Researcher: The site on this Ruminococcus DUF6630 domain-containing protein mixes acidic side chains, which favor water, with aromatic and aliphatic ones, which favor burial. How does a minibinder accommodate both?

The target sequence: MGIFSKLFGTKDSTPAMKDYSFITDIAALITDNDSEVVSKLRECANDPWAYAEKNASRYLQRGVVVSDREANDIDDICWIGMIDELEENGYLFPCDYSEEVENIIWGLSQLKNYSLIESYTDDFEADDDDDAEECVHKLNSTLKDACICMIDIDSDSYELIIASLDVYKKISAIAKNNGYSIITL

The starting binder: LTRRALERFGIALDQHAISPEHRANLMESFLAFFAARLRKRLEKAGGDGEEARRLRRFAAELEDRIEAARASGDRLGAFERVYAFVEDFL

Predicted structure:
């Protein structure tokens, strides 16, 4: 029956066949159960299209036209919703691939989880020729019990979060089990 | 801190600040962060050369301007002038 469901377009009308609560699980771990983030993502997981319509301007900034449901994948609507709520609440820094070292460190310093890495950034220096990925990789190599990781989407920016190593391992596994990726740089 | 990094911060500020108060807070945060990192680098490096003296004088004046901006009745205008001071130095 799975083939017939896919062939007859049931994905646009059968969200009950998928459980999107994994986005709230990931966000709860990242944010230590921040009620603003978790409650919004429960709304998203429960009714992704209603959430997307309420937040259509944010999706449009990513080139996603919510009203054109045939052009959109509901799974990606949920994943993007998680990224956006993390950013809105100070847990995620969207880092341009060409970003300068000072701005990367400053952007990370604005995150609520910055205290996990703060003592390692005081003396950190990157090479003049390093791009953003190389800079973050080098900083990561200095950390103990924490990491800077990327919530993967198909874009030219790195969606960066800070997490303890224990949290990273859990969220990476949850993402992978659901067809997504959270990796260290 | 490079001129490119300052320029990119300015673009991000225009895109993300939602009020004059929020804009002033972001400017203060960025400038204070830069000043603190500069001071630490100068303390670690040491030295008596002309470039070292130039950077120490700049760092000291930057810190003074940030403190004055924090006390200003027009914080946004004051921090915009601190930003311009850094831009001119770079």
């Amino acid at each position: 029956m799975g083939i017939f469901s896919k062939l007859f377009g049931t994905k646009d009308s059968t969200p009950a066949m998928k459980d999107y609560s994994f986005i709230t699980d990931i966000a709860a771990l990242i944010t230590d159960n921040d009620s603003e983030v978790v409650s919004k993502l429960r709304e998203c997981a429960n009714d992704p299209w209603a959430y997307a319509e309420k937040n259509a301007s944010r999706y449009l900034q990513r080139g996603v036209v919510v009203s054109d449901r045939e052009a959109n994948d509901i799974d990606d609507i949920c994943w993007i919703g998680m990224i956006d709520e993390l950013e809105e609440n100070g847990y995620l820094f969207p880092c341009d691939y060409s970003e300068e070292v000072e701005n990367i460190i400053w952007g990370l310093s604005q995150l609520k989880n910055y205290s996990l890495i703060e003592s390692y950034t005081d003396d950190f220096e990157a090479d003049d020729d390093d791009d953003a990925e190389e800079c973050v990789h080098k900083l990561n190599s200095t950390l103990k019990d924490a990491c800077i990781c990327m919530i993967d989407i198909d874009s030219d920016s790195y969606e960066l979060i800070i997490a303890s190593l224990d949290v990273y391992k859990k969220i990476s596994a949850i993402a992978k089990n659901n067809g997504y990726s959270i990796i260290t740089l | 801190l490079t001129r490119r990094a300052l320029e990119r911060f300015g673009i991000a500020l225009d895109q993300h600040a939602i009020s004059p108060e929020h804009r002033a807070n972001l400017m203060e945060s960025f400038l204070a962060f830069f000043a603190a990192r500069l001071r630490k680098r100068l303390e670690k490096a040491g030295g008596d050369g002309e470039e070292a003296r130039r950077l120490r004088r700049f760092a000291a004046e930057l810190e003074d301007r940030i403190e004055a901006a924090r006390a200003s009745g027009d914080r946004l205008g004051a921090f915009e002038r601190v930003y311009a001071f850094v831009e001119d130095f770079l």

Modeller: Every structure and binding effect here is computed, not measured. At the start, binder helix 1 pairs R4 with target E100, and R8 with target D96 and E99. Binder F9 joins L26, F30 and F33 of helix 2 around target W106. Each trial mutates the reference, meaning the best binder so far, and is judged against it.

Researcher: How would you categorise F9Y/F33Y: affinity-enhancing, affinity-reducing or affinity-neutral?

Modeller: Strongly affinity-reducing, by prediction. Both phenylalanines rest against target W106, and F33 also meets target I105 and S109. The variant cannot be placed reliably. Burying new hydroxyls may be costly, but neither mutation can be blamed alone.

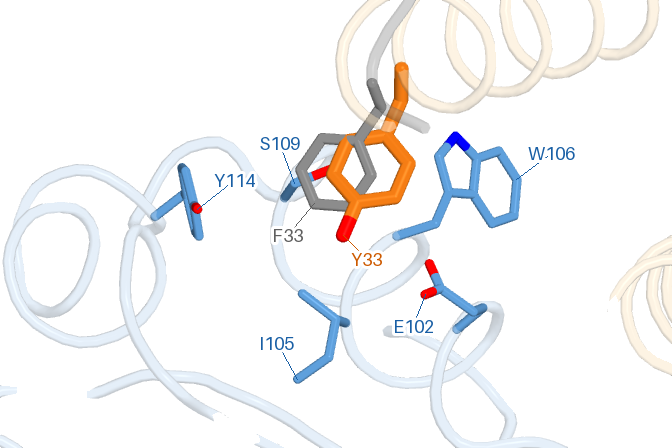
F33Y near target I105, W106 and S109, with the old side chain gray, the new one orange and target residues blue. The close-ups each come from a single predicted structure, whose polar contacts are dashed; the text follows the consensus of the predictions, so the two can differ.

Researcher: With F30Y, would the complex be more or less stable?

Modeller: Much more stable in the model, so this becomes the reference. Y30 keeps the ring contact with target W106 while adding packing and a hydrogen bond with target N103. Binder L1 and R4 each lose a hydrogen bond, while A5 and R8 gain packing. The hydroxyl probably pays here because it finds a polar partner.

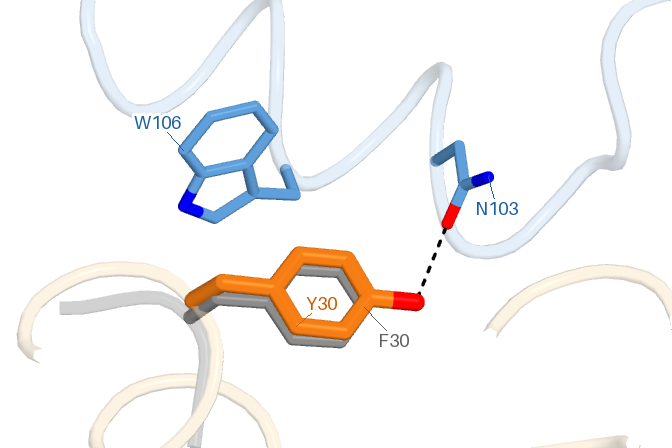
F30Y beside target N103 and W106.

Researcher: Is Y30Q/K40Y harmful or helpful to the complex?

Modeller: Predicted to be very harmful, with no dependable binding arrangement. It removes both the ring against target N103 and W106 and the helix 2 charge paired with target D122. Either loss could contribute.

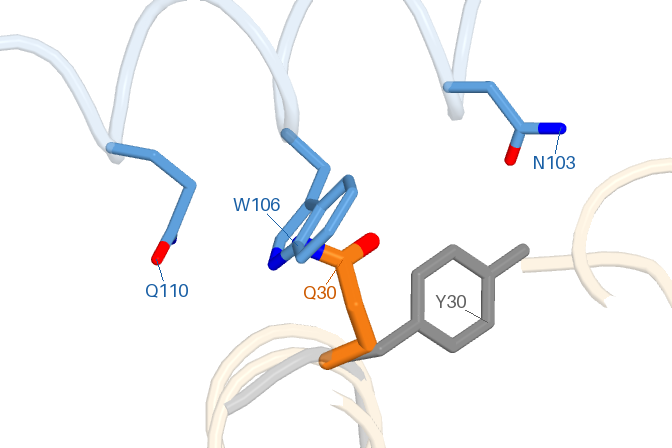
Y30Q, overlaid on the earlier design's pose, near target N103, W106 and Q110.

Researcher: Does S29D weaken or strengthen the association?

Modeller: It weakens the modelled association. On helix 2, serine hydrogen-bonds to target W106 and Q110, whereas aspartate only grazes them. Binder R41 also loses its salt bridge to target E125. A carboxylate cannot donate a hydrogen bond and may be unwelcome on this acidic target.

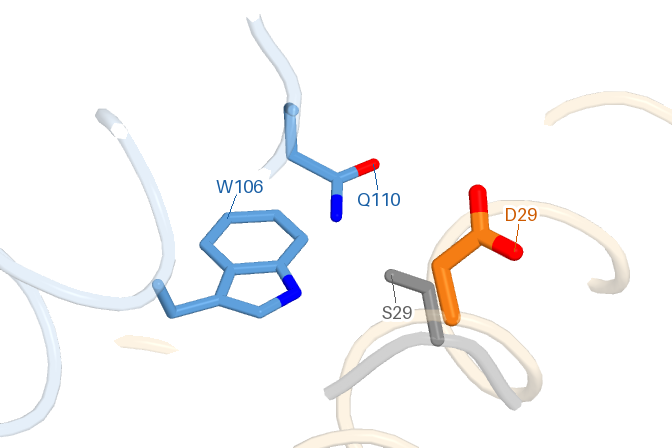
S29D beside target W106 and Q110.

Researcher: In what direction, if any, would F33R move binding?

Modeller: Sharply downward, as computed. Arginine keeps contact with target W106 and hydrogen-bonds to target Y114, but gives up I105 and S109. The binder's K40 salt bridge goes too. This patch seems to prefer a nonpolar ring to a flexible, charged chain.

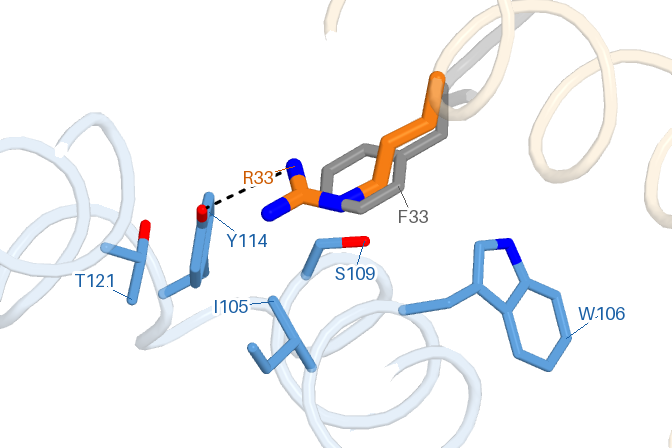
F33R among target I105, W106, S109 and Y114.

Researcher: Does R8K/Y30M enhance affinity, reduce it or leave it alone?

Modeller: It greatly reduces predicted affinity. Lysine hydrogen-bonds to target S98 but lacks arginine's salt bridges to target D96 and E99. Methionine still touches target W106 but loses N103. Preserving charge and hydrophobicity is apparently insufficient, though the two effects cannot be separated.

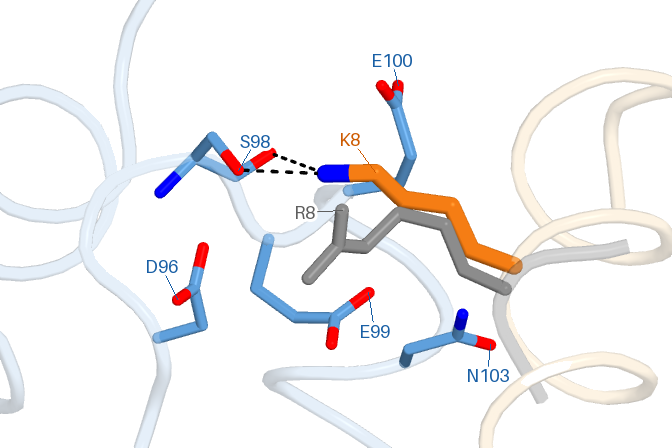
R8K near target D96, S98 and E99.

Researcher: Would A12Y make the complex more or less stable?

Modeller: More stable, by prediction, and it is carried forward. Alanine on helix 1 has no lasting contact, while tyrosine reaches target F93 and W106. Binder R8 also shifts its packing toward target D96. The larger ring plausibly covers aromatic surface that a methyl group cannot reach.

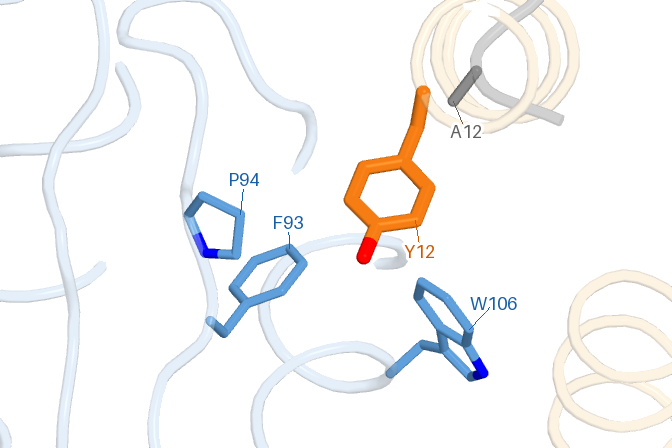
A12Y near target F93, P94 and W106.

Researcher: Does A5I/R37A help or harm the complex?

Modeller: It is expected to harm it. On helix 1, isoleucine repeats alanine's contacts with target E100, E102 and N103. On helix 2, R37A removes a hydrogen bond to the backbone of target T121, and binder F33 loses touch with target S109. The missing arginine is a plausible cause, but crowding at position 5 remains possible.

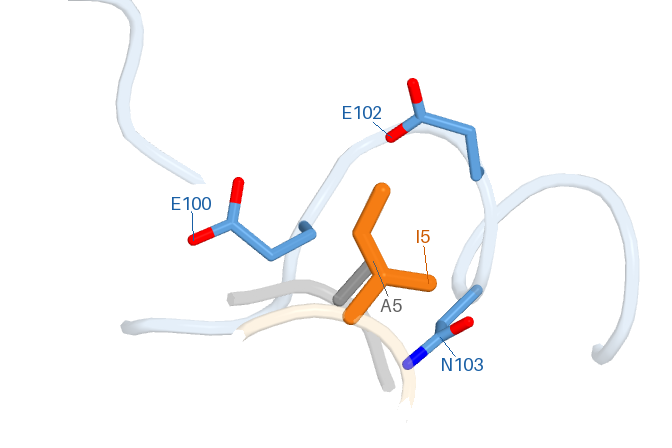
A5I beside target E100, E102 and N103.

Researcher: Does T2R strengthen or weaken the association?

Modeller: Neither, in the model, so the reference stands. Threonine in the N-terminal loop hardly meets target E102, while arginine forms salt bridges with target E100, E102 and D128. Those contacts don't explain the tie, although ordering and desolvating a flexible end might offset them.

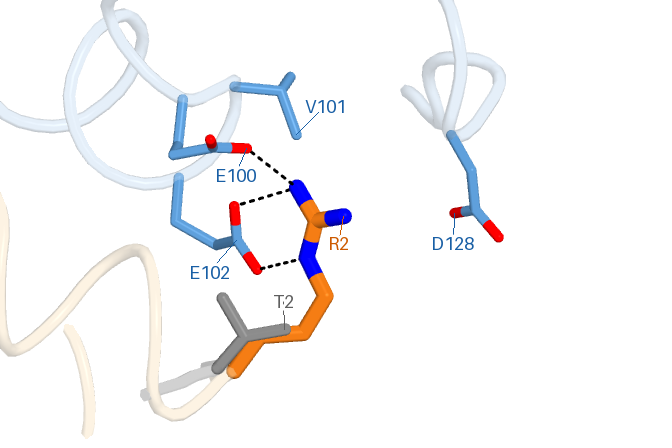
T2R near target E100, E102 and D128.

Researcher: Which way, if any, would F33N shift binding?

Modeller: Predicted binding moves downward. Asparagine retains target W106 but loses I105 and S109, just as arginine does. A small polar amide probably cannot replace the ring's broad nonpolar face.

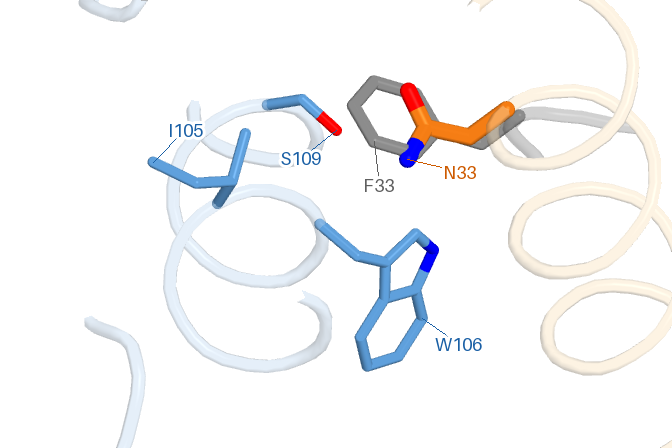
F33N beside target I105, W106 and S109.

Researcher: Is R8Y affinity-enhancing, affinity-reducing or neutral?

Modeller: Affinity-reducing, as computed. Tyrosine hydrogen-bonds to target S98 and lies against E99, but the salt bridges to D96 and E99 vanish. Binder L1 and A5 also lose packing with target E102. This acidic stretch appears to want arginine's broad, charged tip.

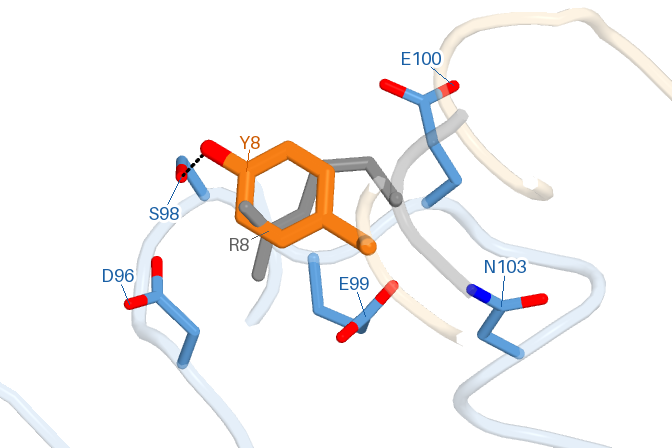
R8Y near target D96, S98 and E99.

Researcher: If S19T goes in, is the complex more or less stable?

Modeller: About equally stable in the prediction, so serine stays. Neither residue makes a persistent target contact from this loop.

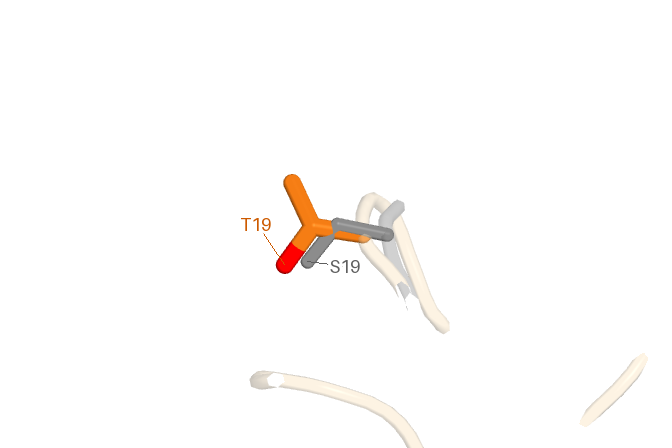
S19T, with no target residue close enough to draw.

Researcher: Is K40L helpful or harmful?

Modeller: Neither; it is modelled as roughly neutral and is not kept. Leucine only brushes target D122, where lysine makes a salt bridge. That bridge may be worth little, or a new hydrogen bond from binder H16 to target E87 may compensate, though it also appears in some poorer variants.

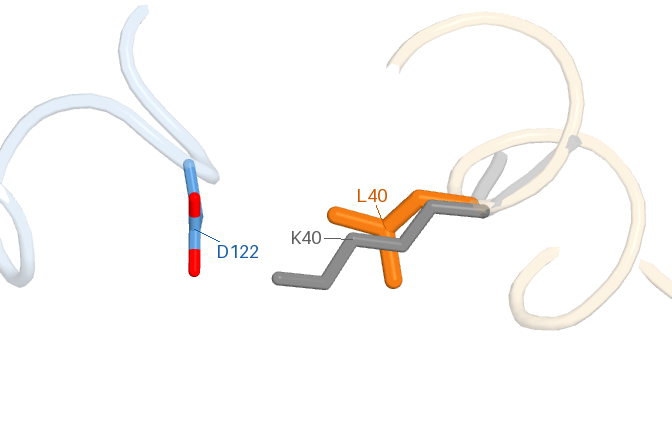
K40L beside target D122.

Researcher: Does I18R/F34Q weaken or strengthen the association?

Modeller: It strengthens the predicted association, and both mutations enter the reference. Neither original residue steadily engages the target. Now R18, in a loop, grazes target E88, and Q34, on helix 2, hydrogen-bonds to the backbone of target E102. Binder R37 and R41 gain hydrogen bonds to the backbone of target F124. These polar links may explain the gain, but neither mutation is tested alone.

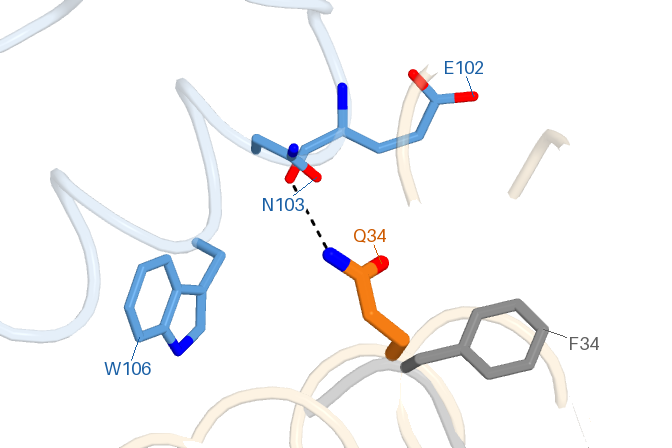
F34Q near target E102, N103 and W106.

Researcher: In what direction would H16Y move binding?

Modeller: Computed binding stays put, as does the reference. Either ring on helix 1 rests on target P94, so they seem interchangeable. New polar contacts from binder T2 and R18 bring no clear benefit.

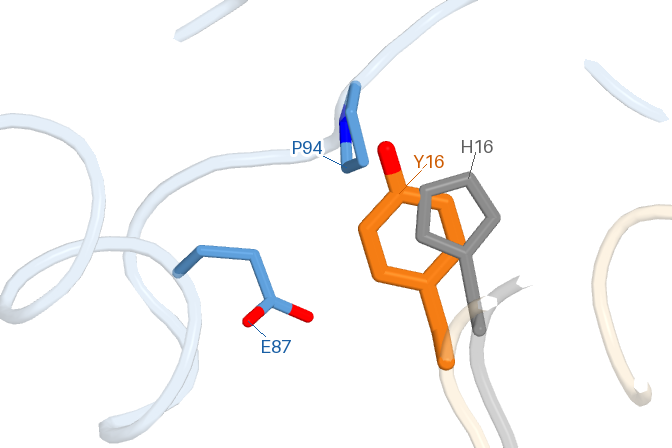
H16Y near target E87 and P94.

Researcher: How would you categorise the effect of R8H/L26Y on affinity?

Modeller: Affinity-reducing, by prediction. Histidine lies against target S98, E99 and E100 without arginine's salt bridges, while tyrosine meets target W106 as leucine does. Blaming the shorter, mostly uncharged histidine fits the R8Y result, but L26Y may contribute.

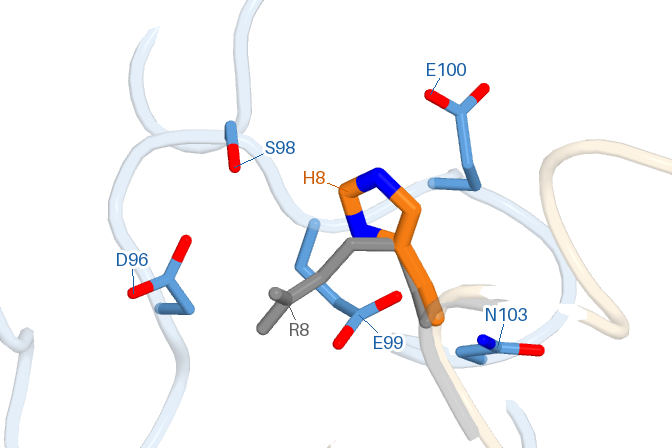
R8H near target D96, S98, E99 and E100.

Researcher: Would L1I/K44E leave the complex more or less stable?

Modeller: About equally stable in the model, so neither is kept. The N-terminal contact with target E102 fades, and on helix 2 a salt bridge with target D123 gives way to neighboring like charges. Binder T2 and R8 gain contacts, which may compensate, or water may screen the repulsion.

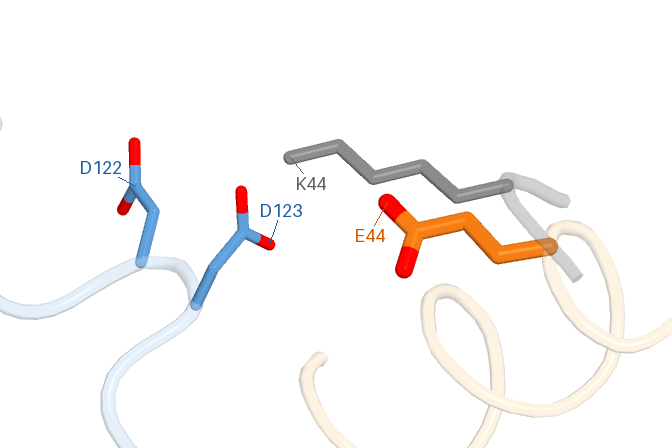
K44E near target D122 and D123.

Researcher: Which design is best overall?

Modeller: The one carrying A12Y/I18R/F30Y/F34Q, predicted to bind far better than the start, with a confidently modelled interface.

Its sequence: LTRRALERFGIYLDQHARSPEHRANLMESYLAFQAARLRKRLEKAGGDGEEARRLRRFAAELEDRIEAARASGDRLGAFERVYAFVEDFL

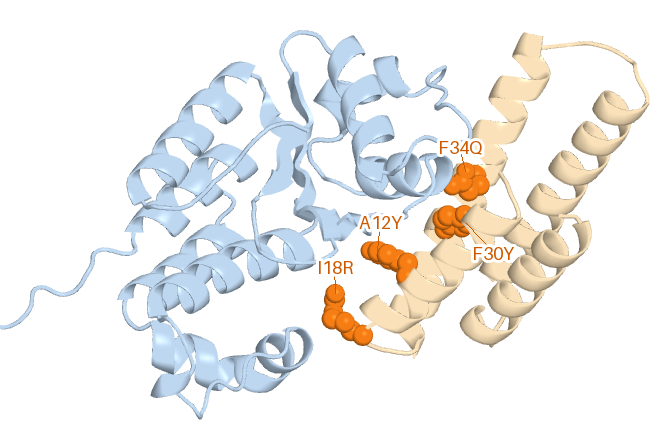
The whole final complex, with the target pale blue, the binder pale orange and side chains that differ from the start as orange spheres.

Researcher: What does this target want from a binder?

Modeller: The predictions favor enclosing target W106 with binder F9, Y12, L26, Y30 and F33. Position 12 benefits from a ring that also reaches target F93, position 30 from a ring whose hydroxyl meets target N103, and position 33 from a nonpolar ring spanning target I105 to S109.

Around that core, they favor arginine at 8 for target D96 and E99, and a small hydrogen-bond donor at 29. Binder Q34, R37 and R41 probably help by holding the target's backbone, though their separate contributions are unresolved.

They disfavor charged or small polar residues at 33, aspartate at 29 and replacing R8. Salt bridges from positions 2, 40 and 44 seem to matter little, so avoid adding positive charge merely because the target is acidic.